# Nanobody changes against putative 1,2-phenylacetyl-CoA epoxidase subunit D

Target, the bacterial putative 1,2-phenylacetyl-CoA epoxidase subunit D: MNQKHDESDQDPAASSKLTREDMLDVLRNVIDPDLQMNIVDLGLVYEVEHLDDGRVAVKMTLTTPHCPYGPALIAEVKAMLMMVRGVAGVQVDLVWDPPWGTDRLTEEGRLALGLDI

Starting nanobody, numbered sequentially along the chain: QVQLVESGGSLVQPGGSLRLSCAASGRTSSIRNMGWFRQAPGKEREFVAAIHLKDGSTNYADSAKGRFTLSRDNTKNTVYLQMNSLKPDDTAVYYCAALIKLRGGSYGKRPFYWGQGTQVTVSS

All structures and binding effects here are computed, and none is measured.

## The loops facing the target's Glu108 and Asp11

A change is made to the binder: p.Tyr107Phe. The predicted outcome for binding is essentially no change. In CDR3, Tyr107 rests against the target's Glu108, and phenylalanine keeps the ring without its hydroxyl. The mutant has no reliable pose to show what that ring does, and the starting sequence remains the working design.

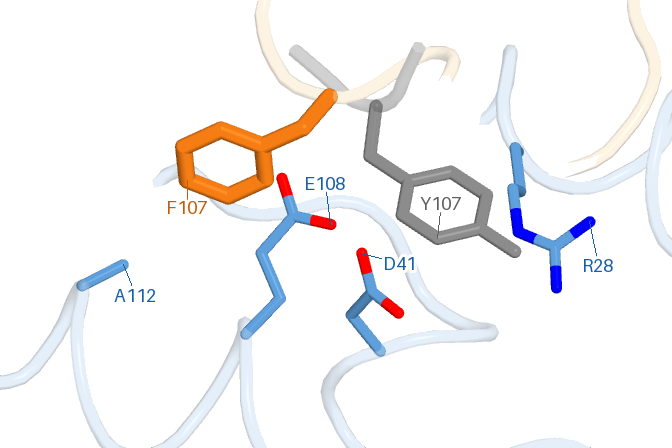
The p.Tyr107Phe change near target Arg28, Asp41 and Glu108, with the old side chain gray, the new one orange and target residues blue. Each close-up shows one of several predicted models, with close polar atoms joined by dashes; the description keeps to bonds found in a majority of the models.

If p.His52Leu is engineered into this binder, the target is predicted to find it a looser partner. His52 in CDR2 hydrogen-bonds to the target's Asp11, which a leucine side chain cannot do. Losing that bond is a plausible cause, although the mutant's placement is uncertain.

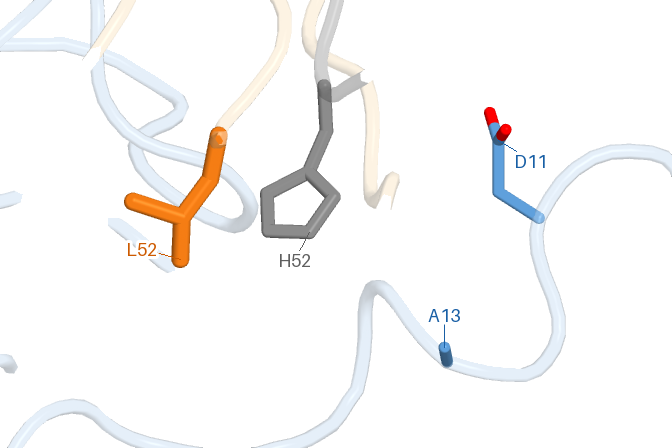
The p.His52Leu change near target Asp11 and Ala13.

The p.His52Arg mutant's predicted affinity for the target decreases. Arginine could in principle pair with the target's Asp11, but no dependable pose emerges. Taken with leucine, this suggests that the site needs histidine's compact shape as well as its polarity, so His52 stays.

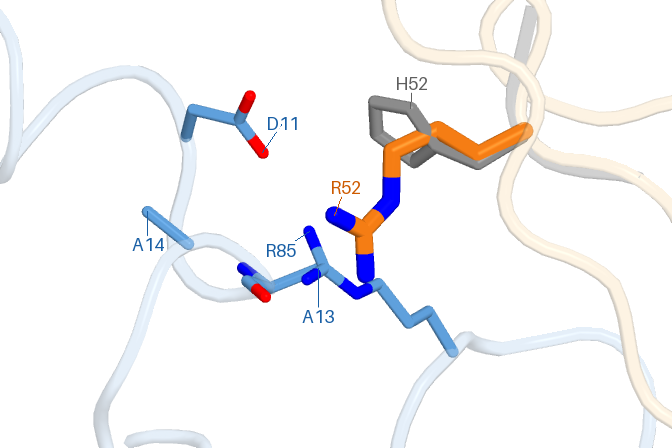
The p.His52Arg change near target Asp11, Ala13, Ala14 and Arg85.

## CDR3 and the surface opposite the target's Met83

The next change to the binder is p.Gly35Ser, and the predicted outcome is a decline in binding. Gly35 of CDR1 only grazes the target's Met83, which packs against the binder's Phe37, Phe47, Ala50 and Leu99. The mutant cannot be placed with confidence, but even a small side chain may take up room the methionine needs.

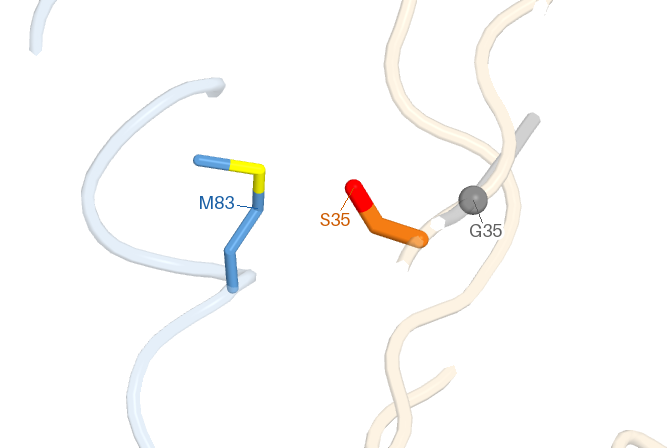
The p.Gly35Ser change beside target Met83.

With p.Gly108Tyr engineered in, the target is expected to find the binder a practically unchanged partner. The pose shifts, yet neither glycine nor tyrosine at this CDR3 position makes a lasting contact. The added ring appears to find nothing to hold, and it is not kept.

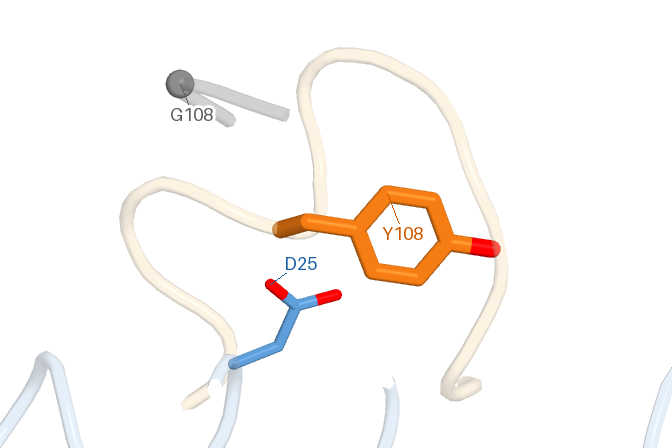
The p.Gly108Tyr change near target Asp25.

The p.Arg103Ala mutant's computed affinity is about maintained. Arg103 in CDR3 merely brushes the target's Gln10, so its length and charge probably contribute little. The alanine version has no trustworthy pose, and the working design stays as it is.

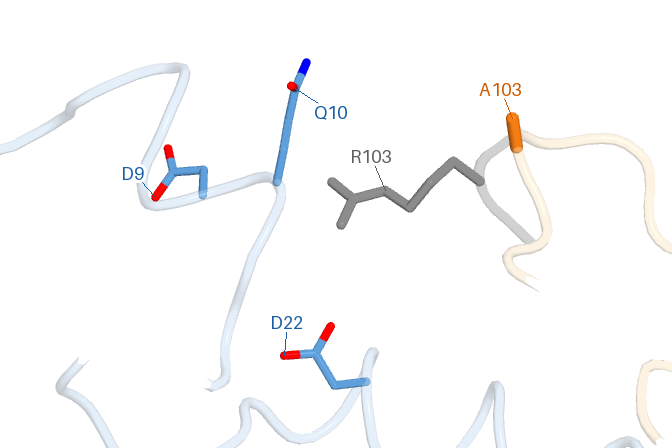
The p.Arg103Ala change near target Asp9, Gln10 and Asp22.

The binder is given p.Gly35Thr, and the modelled outcome is a decline in binding. Threonine puts a branched side chain where glycine just reaches the target's Met83. The pose is again unresolved, but the result fits the crowding suspected with serine, and glycine is retained.

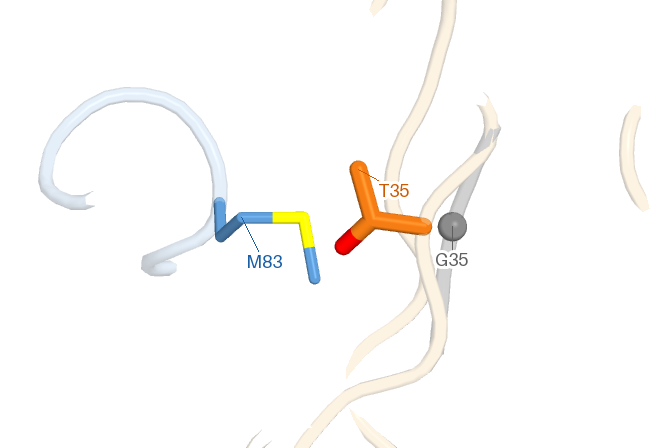
The p.Gly35Thr change beside target Met83.

## The target's helices around Asn29 and Met83

If p.Arg110Trp is introduced, the target is predicted to find the binder a much tighter partner. Arg110 in CDR3 has no stable contact, whereas tryptophan packs against the target's Asp25 and Val26 and hydrogen-bonds through its backbone to the target's Asn29. A broad, rigid ring probably suits this helix surface better than a flexible charged chain.

The pose also shifts. The binder's Arg32 and Arg45 form salt bridges with the target's Asp11 and Glu76, respectively, and its Phe47 reaches the target's Ala79, while its Pro111 eases off Asn29. Some of the benefit may come from this reseating. The mutant becomes the working design.

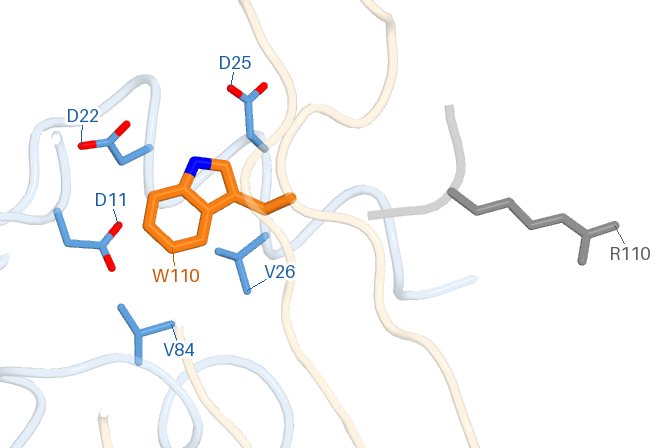
The p.Arg110Trp change among target Asp11, Asp22, Asp25, Val26 and Val84.

The p.Phe112Ala mutant's predicted affinity increases. Phe112 in CDR3 lies against the target's Asn29, Met80 and Met83. Alanine gives up the methionines but keeps both the packing and the backbone hydrogen bond to Asn29, and the binder's Phe37 now meets Met80. The large ring may have been hindering a close fit. Although the binder's Arg32 and His52 lose their bonds to the target's Asp11, the change is carried forward.

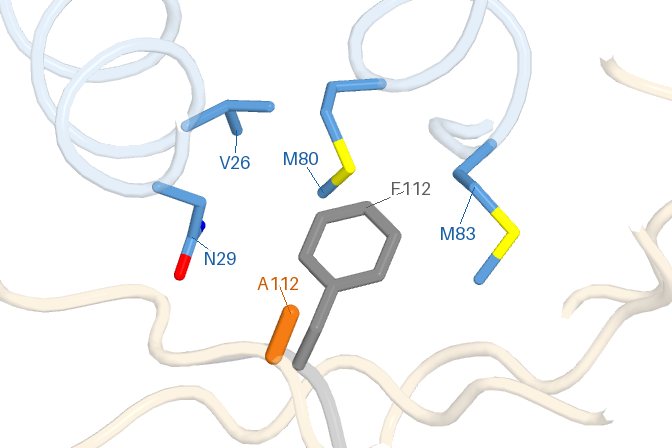
The p.Phe112Ala change near target Val26, Asn29, Met80 and Met83.

A change is made in CDR1: p.Asn33His. The predicted outcome for binding is an improvement. Asn33 hydrogen-bonds to the backbone of the target's Met83. Histidine bonds to the backbone of Arg85 instead and packs along Met83, Val84 and Arg85, so its ring seems to add surface while remaining a hydrogen-bonding partner. Elsewhere, the binder's His52 regains target Asp11, its Ala97 meets target Met83, and its Trp110 reaches target Pro12. This change joins the working design.

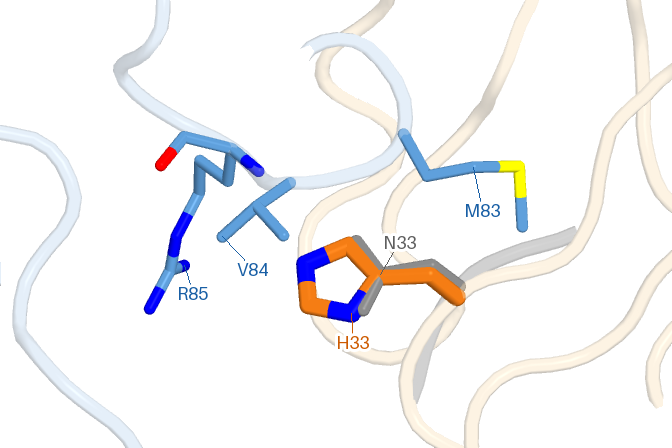
The p.Asn33His change along target Met83, Val84 and Arg85.

## The CDR3 flank and the Met83 site

If p.Tyr107Asn is engineered into the working design, the target is expected to find it much the same partner. In this design Tyr107 packs against the target's Arg28, Asp41 and Glu108 and hydrogen-bonds to Asp41, while asparagine only skims Asp25. The binder's Glu44 and Ala97 also lose their hold on target Pro71 and Met83. The contacts do not explain why these losses cost so little, and tyrosine stays.

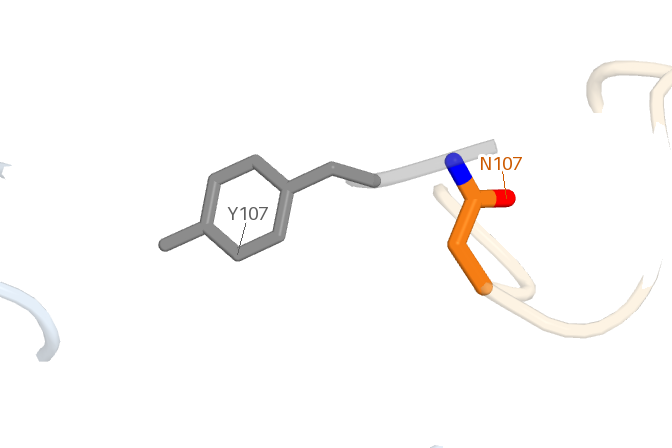
The p.Tyr107Asn change, with no target residue close enough to be drawn.

The p.Pro111Thr mutant's computed affinity decreases. Both residues make only glancing contact with the target's Asn29, but the binder's Tyr107 slips off target Arg28 and its Trp110 off target Pro12. Proline restricts the backbone, so it may serve by holding CDR3 in shape. It remains in the working design.

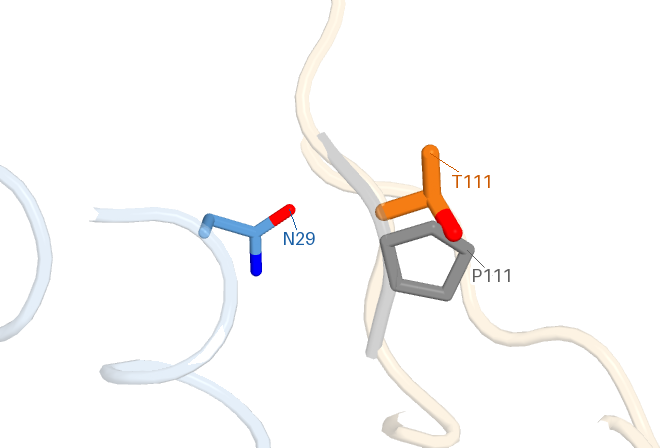
The p.Pro111Thr change beside target Asn29.

Another change is made to the binder: p.Gly35Leu. The predicted outcome is a large decline in binding. A hydrophobic residue might seem a natural neighbor for the target's Met83, which glycine scarcely touches, but the mutant finds no convincing pose. As with serine and threonine, lack of space is the likely reason.

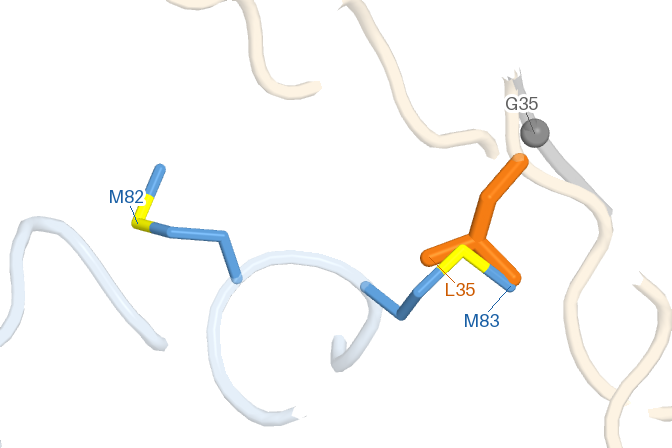
The p.Gly35Leu change beside target Met82 and Met83.

With p.Lys109Arg in place, the target is predicted to find the binder an equivalent partner. Either basic side chain at this CDR3 position just grazes the target's Asp25, without forming a salt bridge. The binder's Glu44 and Trp110 lose contact with target Pro71 and Pro12 at little apparent cost, and lysine is kept.

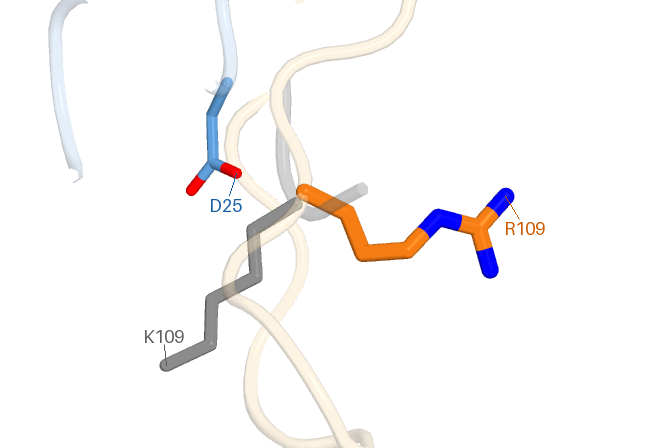
The p.Lys109Arg change near target Asp25.

The p.Gly35Lys mutant's modelled affinity falls sharply. In place of glycine's light touch on the target's Met83, lysine would bring both bulk and charge into a hydrophobic site. No credible pose results. Small polar, hydrophobic and charged replacements all fare worse, which points to size as the shared problem.

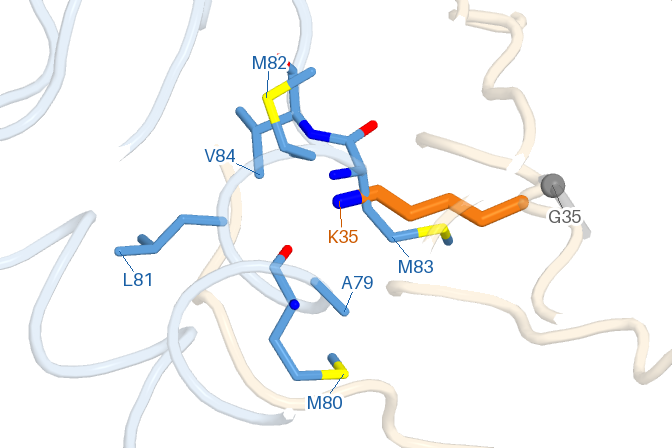
The p.Gly35Lys change beside the target stretch from Ala79 to Val84.

## The contacts with the target's Asp11, Asp41 and Asn29

The binder receives p.Arg32Lys, and the predicted outcome for binding is little change. Arg32 in CDR1 packs against the target's Asp11 and forms a salt bridge with it, while lysine keeps only the packing. The binder's His33 moves its hydrogen bond from the backbone of target Arg85 to that of Met83, its His52 gains a bond to Arg85, and its Glu44 leaves target Pro71. These exchanges may roughly cancel, and arginine stays.

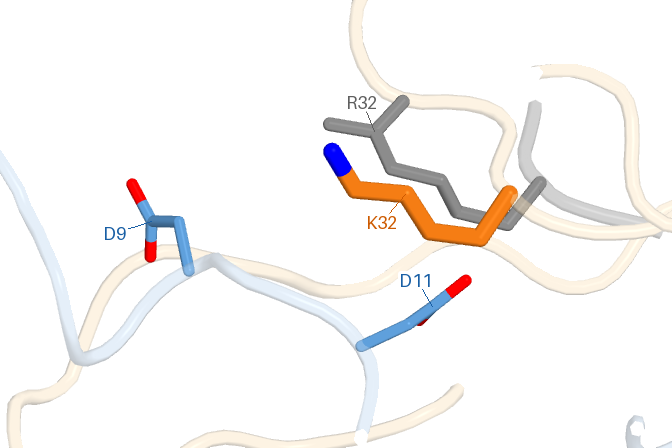
The p.Arg32Lys change near target Asp9 and Asp11.

If p.Tyr107Ile is engineered in, the target is expected to find the binder a largely unchanged partner. Isoleucine keeps none of tyrosine's contacts with the target's Arg28, Asp41 and Glu108, and the binder's Trp110 loses target Pro12. The change is not adopted. With phenylalanine and asparagine also neutral, this position appears to contribute less than its contacts suggest.

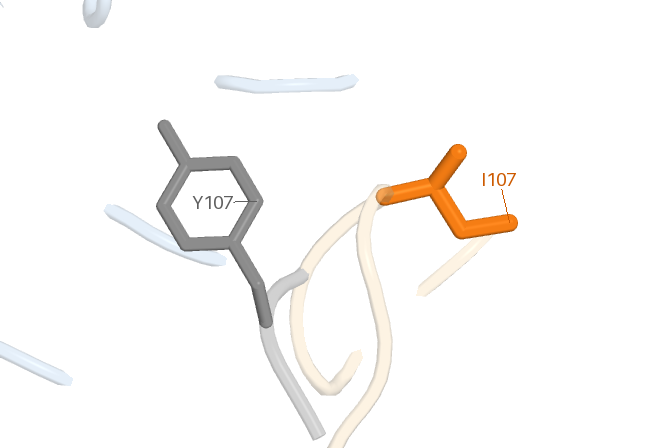
The p.Tyr107Ile change, with no target residue close enough to be drawn.

The p.Ala112Ile mutant's predicted affinity is roughly maintained. Isoleucine preserves alanine's packing and backbone hydrogen bond to the target's Asn29 and also reaches Met80. However, the binder's Phe37 loses Met80, and its Glu44 and Asp55 stop packing against target Pro71 and Arg85. The extra bulk seems only to trade contacts, so alanine remains.

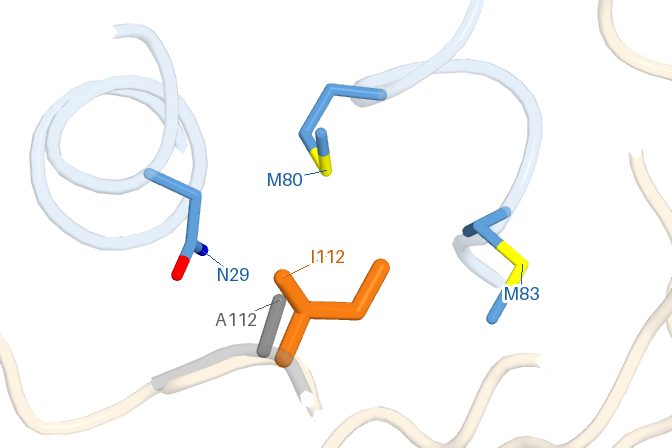
The p.Ala112Ile change near target Asn29, Met80 and Met83.

## The whole interface

The best design carries p.Asn33His/p.Arg110Trp/p.Phe112Ala. It has a confidently modelled interface and is predicted to bind far better than the starting nanobody.

Final sequence: QVQLVESGGSLVQPGGSLRLSCAASGRTSSIRHMGWFRQAPGKEREFVAAIHLKDGSTNYADSAKGRFTLSRDNTKNTVYLQMNSLKPDDTAVYYCAALIKLRGGSYGKWPAYWGQGTQVTVSS

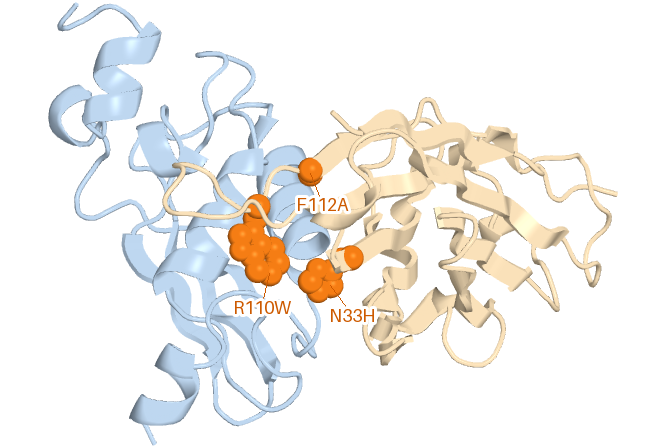
The final complex, with the target pale blue, the binder pale orange and the side chains that differ from the start as orange spheres.

The predictions favor a hydrophobic cradle for the target's Met83 and neighboring helix residues, formed by the binder's Phe37, Phe47, Ala50, Ala97 and Leu99, with glycine leaving room at position 35. In CDR3 they favor tryptophan at 110 against target Asp25 and Val26, proline at 111, and alanine or isoleucine at 112, where the backbone bonds to target Asn29. They also favor histidine at binder position 33, along target Met83 to Arg85, and at 52, facing target Asp11.

Polar contacts complete the modelled interface, though these ones are untested by any change: binder Arg45 with target Glu76, binder Asp55 with target Arg85, binder Lys101 with target Asp22, and binder Asn59 with the target backbone. Binder positions 32, 103, 107, 108 and 109 tolerate the changes tried but gain nothing from them. The predictions argue against adding a side chain at 35, replacing His52 with leucine or arginine, replacing Pro111 with threonine, and keeping phenylalanine at 112 alongside Trp110.